A minibinder for a bacterial DUF5615 protein, swap by swap

The starting design is a 92-residue minibinder with three helices and one strand. Its strand pairs with a strand of the target, a bacterial DUF5615 domain-containing protein, while its second and third helices lean against a target helix. All structures and binding effects described here are computed predictions, and none has been measured.

Target sequence: MKILIDMNLSPDWVSYFATSGIEAIHWSKVGSASAKDREIMEYALVNGFIVFTHDLDFGAILAATQADAPSVLQIRTQETFASVIGDVVMAGIAQFREELETGALVSIDMQRSKVRILPIRKN

Starting binder: NRLRRRLRRRLRRRLRRFIRRKGFSDEEAEFAFSLFDVLADMIDSMVDGESGNGIVIYVVRKPRKYSSAMRGFAAFLRSLAEEYMREVRAAQ

This is the structural model for those sequences.
Amino acid sequence: MKILIDMNLSPDWVSYFATSGIEAIHWSKVGSASAKDREIMEYALVNGFIVFTHDLDFGAILAATQADAPSVLQIRTQETFASVIGDVVMAGIAQFREELETGALVSIDMQRSKVRILPIRKN
Amino acid sequence: NRLRRRLRRRLRRRLRRFIRRKGFSDEEAEFAFSLFDVLADMIDSMVDGESGNGIVIYVVRKPRKYSSAMRGFAAFLRSLAEEYMREVRAAQ
Repeated sequence: MKILIDMNLSPDWVSYFATSGIEAIHWSKVGSASAKDREIMEYALVNGFIVFTHDLDFGAILAATQADAPSVLQIRTQETFASVIGDVVMAGIAQFREELETGALVSIDMQRSKVRILPIRKN
Repeated sequence: NRLRRRLRRRLRRRLRRFIRRKGFSDEEAEFAFSLFDVLADMIDSMVDGESGNGIVIYVVRKPRKYSSAMRGFAAFLRSLAEEYMREVRAAQ
């Protein structure tokens, strides 16, 4: 599993993921800081990355409607530093690794305890 | 939150009509409804604010293969989400 970290998240996540045995690269090492979401998503797809992003609107989830979109790991929390929410993110990765590797949107938000796993249908 | 449930039912019905007109597969249709439900939940969270001490995790599996029927879906889904947000905010 390889993670591409969006510009909206700290590069410190790279070393955090490495400590957990996950290869990661921050978009600042790849392309322009002004790159649009589509450019980042296309790079991730071609190079086999899961996109890790912080998005407080619908941009990332709507990008997931595209035919060749990569898997997206999204956080919507106020705190985004690995030192604060890293354990939550790693728990999400551990629980939904297969979905992230096969094509999914996984979104983590801070609300009252509520897990919503939308049905996986074999139809 | 009776208003929100009624609004979701109305917008889901419009989504269903769009899905039928476009000829989505069952997998594509399930994905589309799941995304709408997630978007509506996210809008509720945005309007109500982050005030809990818990975690919400949404998981939406993508179709293995997208057909041309899904062309225009992103724009349609955005229009539903914007209408939902507008109506929810107006009721605050």

The binder's V56, Y58 and V60 form backbone hydrogen bonds with the target's D109, S107 and L105, respectively. Mostly nonpolar side chains from the binder's helices cover the target's F58, I61, L62 and T65. Each mutant is built on the running best and compared with it, and swaps always name binder residues.

The first mutant carries M42->E in the second helix, and predicted binding is essentially unchanged. Like methionine, glutamate rests against the target's I61 and R76, and it adds a salt bridge to R76. The cost of taking a charge partly out of water may cancel that attraction. The starting design remains the running best.

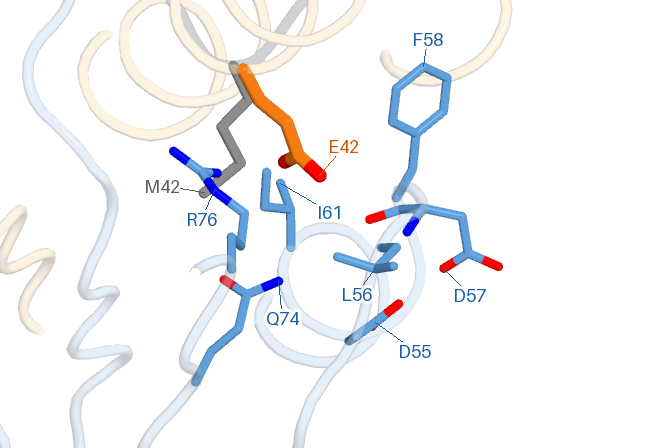
M42->E near the target's F58, I61 and R76, with the old side chain in gray, the new one in orange and target residues in blue. The close-ups each come from a single predicted structure, whose polar contacts are dashed; the discussion ignores those that don't recur across predictions.

At the same position, M42->R is expected to help. Arginine also lies against the target's I61 and R76, despite sharing R76's positive charge. Elsewhere, the binder's D48 gains a salt bridge with the target's R112, while some packing is lost. The benefit may come from this wider adjustment, since the local contacts do not explain it. R42 is carried forward.

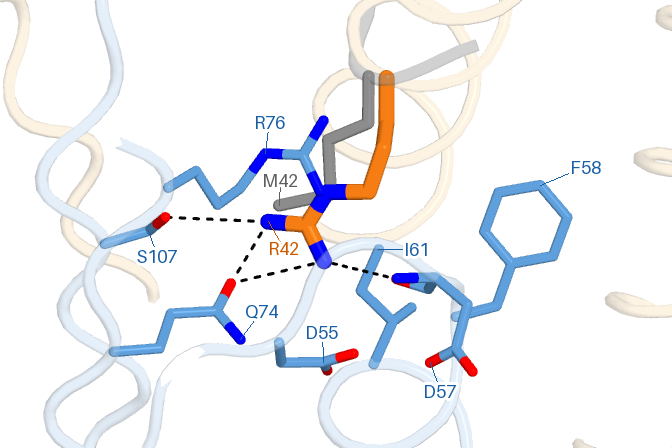
M42->R with the target's D55, F58, I61 and R76.

With S51->Q, in the loop before the strand, predicted binding is about the same. Serine sits against the target's M110, whereas glutamine only grazes it and nearby residues. The longer polar side chain seems to find no firm partner, and serine stays.

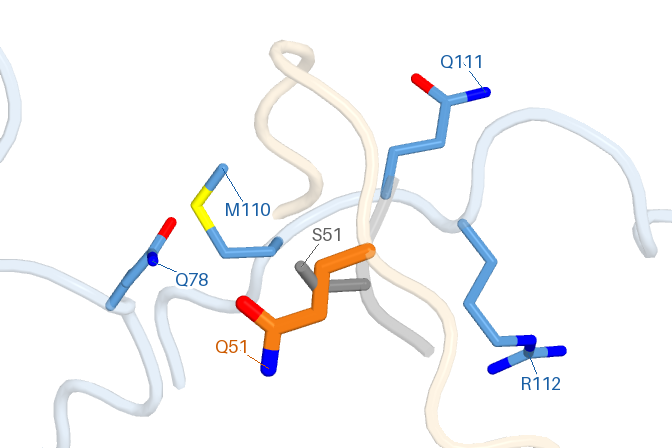
S51->Q beside the target's Q78, M110, Q111 and R112.

Pairing M46->V in the second helix with Y58->H in the strand is predicted to be harmless, with no clear gain. Neither residue at position 46 holds a lasting target contact. Histidine gives up tyrosine's contact with the target's D109 but keeps the backbone bond to S107, which may matter more here than the ring. Neither swap is kept.

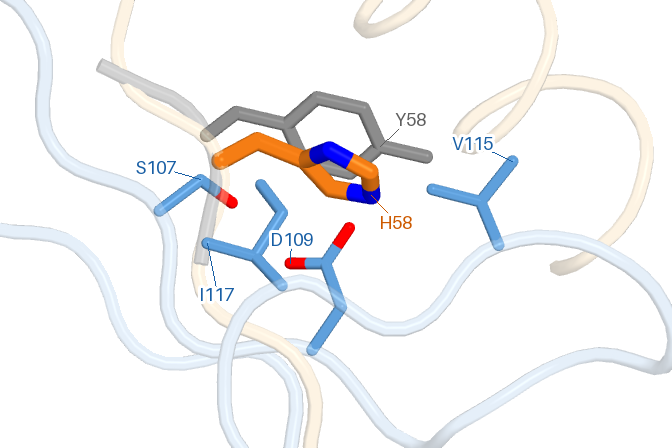
Y58->H with the target's S107, D109, V115 and I117.

L77->W, in the third helix, is expected to hurt. Leucine only brushes the target's L62, and tryptophan makes fuller contact with it, so the contacts alone do not account for the decline. The bulky ring may be awkward to fit between the helices. Leucine stays.

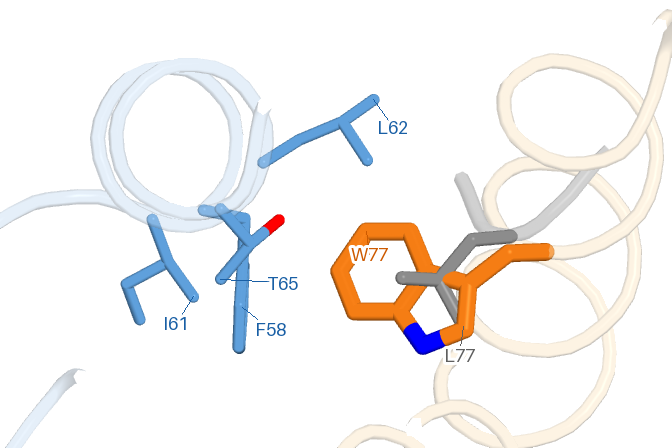
L77->W facing the target's F58, I61, L62 and T65.

F31->H, in the second helix, is predicted to be very harmful. Phenylalanine lies against the target's T65, and the mutant cannot be placed reliably on the target, so its contacts are unknown. A smaller, more polar ring may be a poor substitute at this edge of the interface. The swap is dropped.

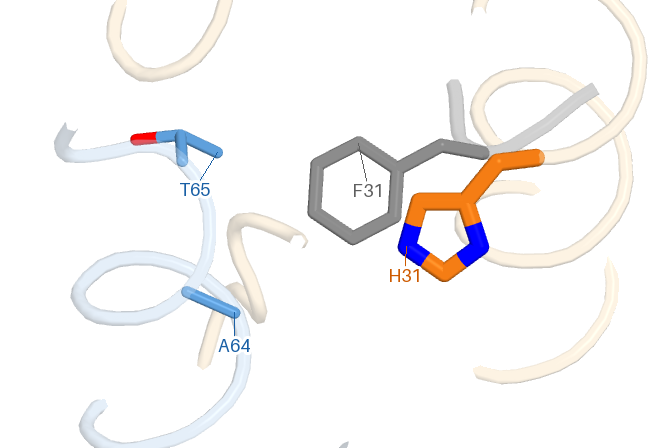
F31->H laid onto the earlier design's pose, near the target's A64 and T65.

The next mutant combines G52->L in the loop with I57->N in the strand, and predicted binding is sharply reduced. In the running best, G52 makes a backbone bond to the target's Q111, and I57 nestles against its F96 and I108. No dependable arrangement emerges for the mutant. Leucine could restrict the loop, or polar asparagine could be ill suited to that greasy patch, but the two effects cannot be separated.

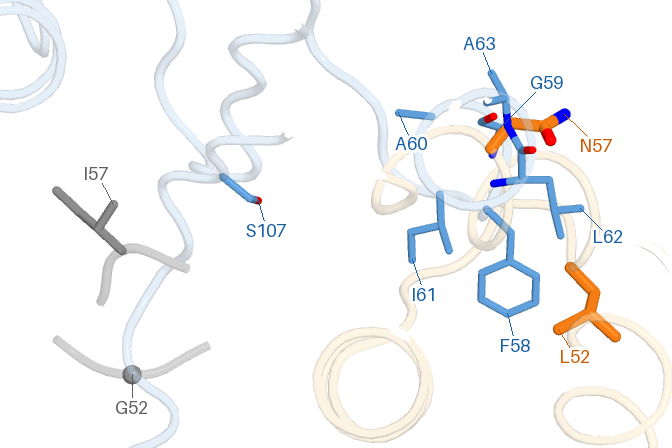
I57->N and G52->L laid onto the earlier design's pose, with target residues including F58, I61, L62 and S107.

Together, S51->E in the loop and A74->P in the third helix are expected to hurt. Glutamate loses serine's contact with the target's M110. Alanine skims the target's Q66, and proline does little more, skimming L62 as well. Proline tends to disrupt helices, so either swap could be responsible. The pair is discarded despite a new salt bridge from the binder's R42 to the target's D109.

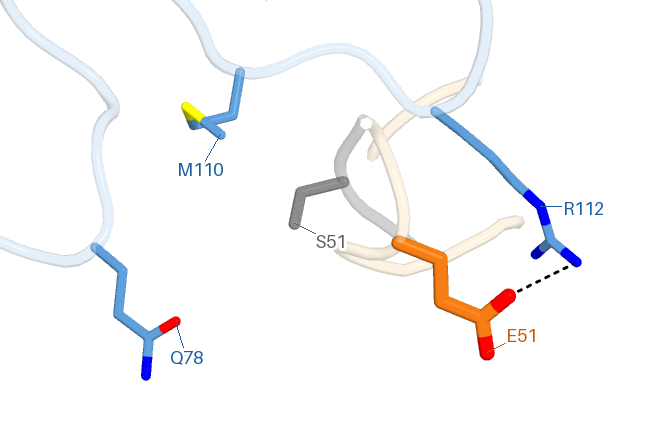
S51->E near the target's Q78, M110 and R112.

With I55->N in the strand and K62->H in the loop after it, predicted binding is greatly reduced. I55 normally touches the target's nonpolar V88 and M110, while K62 hydrogen-bonds to the target backbone at A69 and G103. The mutant's placement is uncertain, but the swaps plausibly loosen one or both ends of the strand.

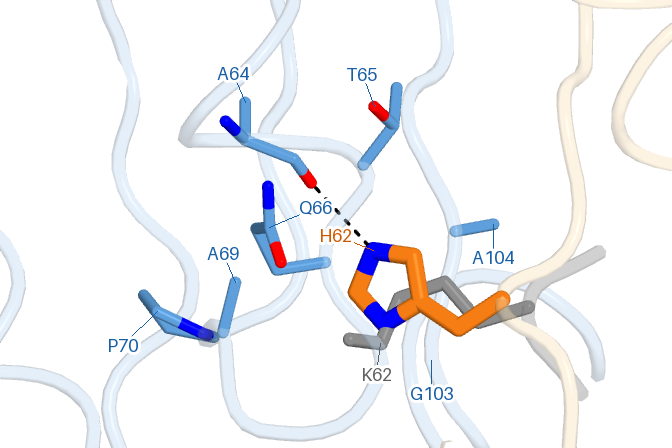
K62->H with the target's A64, Q66, A69, P70 and G103.

Combining V56->Y in the strand with K62->R is predicted to be very harmful. Valine both lies against the target's D109 and pairs with its backbone, and the mutant yields no trustworthy contacts for comparison. Tyrosine may crowd the paired strands, or arginine's broad tip may fit poorly where lysine meets the target backbone, even though the charge is preserved.

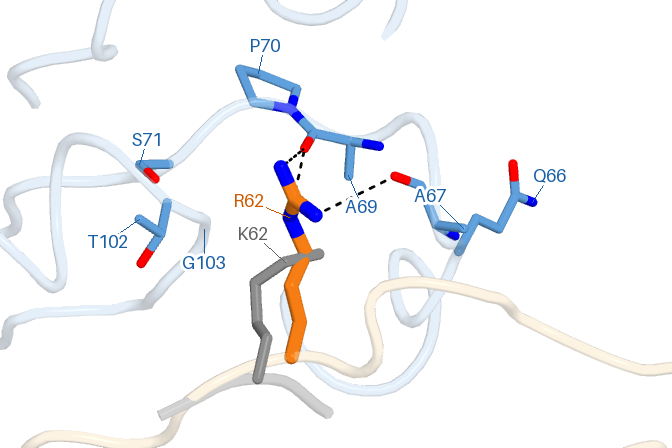
K62->R with the target's Q66, A69, P70 and G103.

I55->P in the strand, with A74->S in the third helix, is expected to hurt badly. Proline keeps isoleucine's contacts with the target's V88 and M110, and serine adds a hydrogen bond to its T65, so the contacts offer no clear cause. Proline's constrained backbone generally suits strands poorly, though this pair does not isolate its effect.

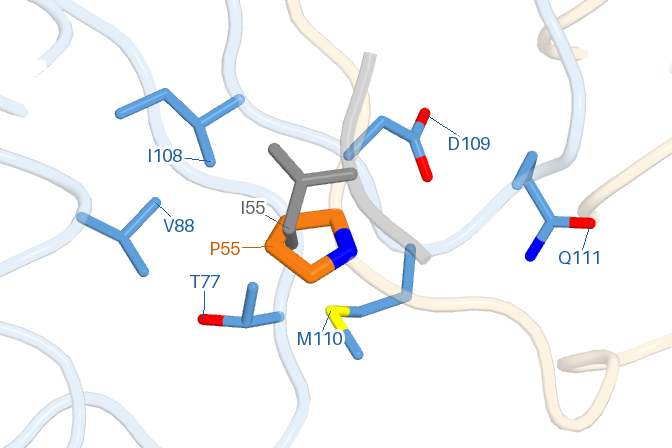
I55->P among the target's V88, I108, M110 and Q111.

For D44->T in the second helix plus R61->E in the strand, predicted binding is strongly reduced. Both original residues form salt bridges, D44 with the target's R112 and R61 with its E99. Threonine removes one charge, and glutamate reverses the other so that it would repel E99. That explanation is tentative, because the mutant has no reliable bound structure.

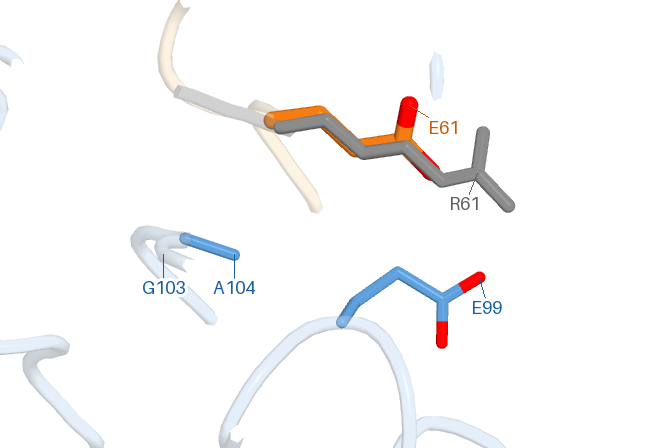
R61->E near the target's E99, G103 and A104.

F31->P in the second helix and V60->I in the strand are together predicted to be very harmful. F31 covers the target's T65 and V60 pairs with the backbone of its L105, but where their replacements sit is unclear. Losing the ring and putting proline in a helix looks the likelier cause, although the extra bulk at position 60 cannot be excluded.

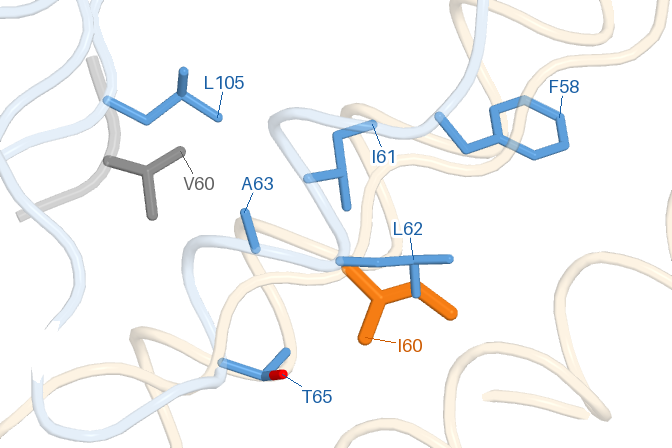
V60->I laid onto the earlier design's pose, with target residues including I61, L62, T65 and L105.

E50->K in the loop, alongside F73->A in the third helix, is expected to hurt severely. Neither original residue has a persistent target contact in the running best, and the mutant's position is unresolved, so direct contacts give no explanation. F73 may support the binder's own fold, or the added positive charge may be unwelcome near the target's basic residues. The running best still carries only M42->R.

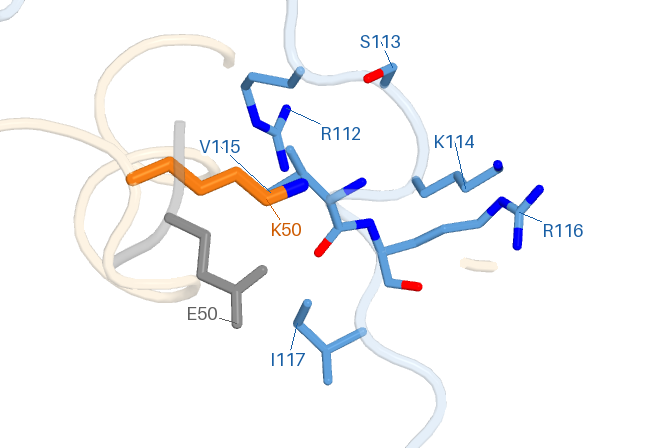
E50->K laid onto the earlier design's pose, with target residues including R112, K114 and R116.

With R4->I in the first helix and Y66->W in the loop after the strand, predicted binding is improved. R4 sits near the target's R112, positive beside positive, and isoleucine removes that pairing without making a lasting contact itself. Tryptophan lies on the target's Q66 and A67 as tyrosine does, but with a broader ring. Less repulsion, better coverage or both could explain the gain, and both swaps join the running best.

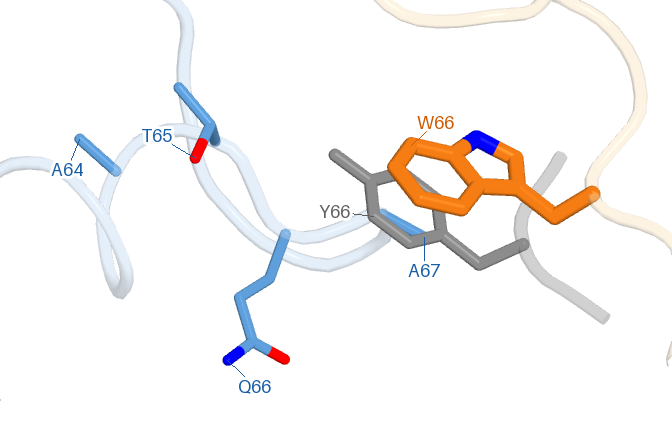
Y66->W beside the target's A64, T65, Q66 and A67.

K62->S, on its own, is predicted to be very harmful. In the running best, lysine hydrogen-bonds to the target backbone at A64, Q66, A69 and P70. Serine retains only the backbone-to-backbone bond with the target's G103, and the binder's R42 also loses its links to the target's D55 and L56 while finding other partners. Serine is probably too short to reach the backbone oxygens that suit lysine's charged tip, and lysine stays.

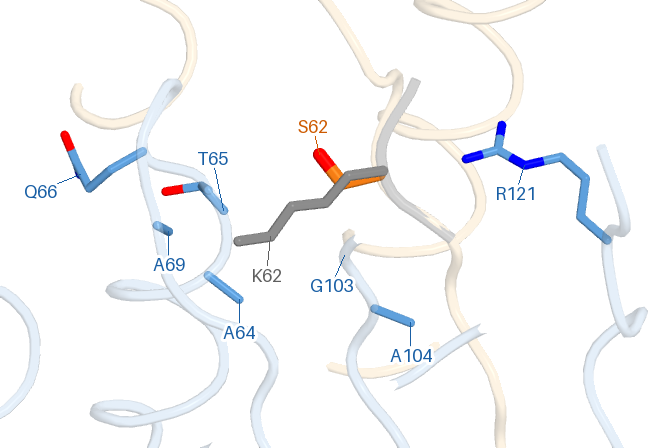
K62->S with the target's A64, T65, Q66, A69 and G103.

The best design overall carries R4->I, M42->R and Y66->W, and its predicted binding is greatly improved over the start. In its confidently modelled interface, R42 forms a salt bridge with the target's D55 and a hydrogen bond to the backbone of L56, which may offset the nearby charge of R76.

Final binder: NRLIRRLRRRLRRRLRRFIRRKGFSDEEAEFAFSLFDVLADRIDSMVDGESGNGIVIYVVRKPRKWSSAMRGFAAFLRSLAEEYMREVRAAQ

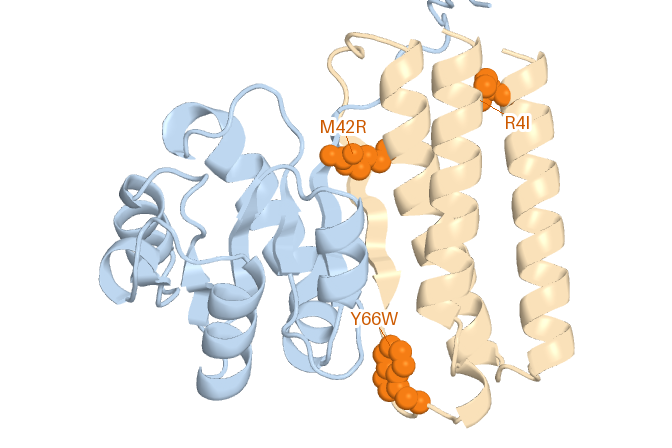
The whole final complex, with the target in pale blue, the binder in pale orange and the side chains changed by R4->I, M42->R and Y66->W as orange spheres.

Against this target, the predictions favor a binder strand that pairs with the target's backbone from L105 to D109. They favor nonpolar side chains at binder positions 55, 57 and 59, facing the target's V88, F96, V106, I108 and M110. At the strand's end, arginine at 61 complements the target's E99, and lysine at 62 supplies the reach and hydrogen bonds that the neighboring target loop appears to need.

Around the strand, the favored binder has phenylalanine at 31, arginine at 42 and an aromatic ring at 66. Its nonpolar L39, I43 and M85 cover the target's F58, and its acidic D41 and D48 meet the target's R112, with no positive charge at position 4. The clearest things to avoid are serine at 62, histidine at 31 and tryptophan at 77. Paired swaps also argue, less directly, against proline in the helices or strand, polar replacements on the strand's nonpolar face, and the loss of complementary charges.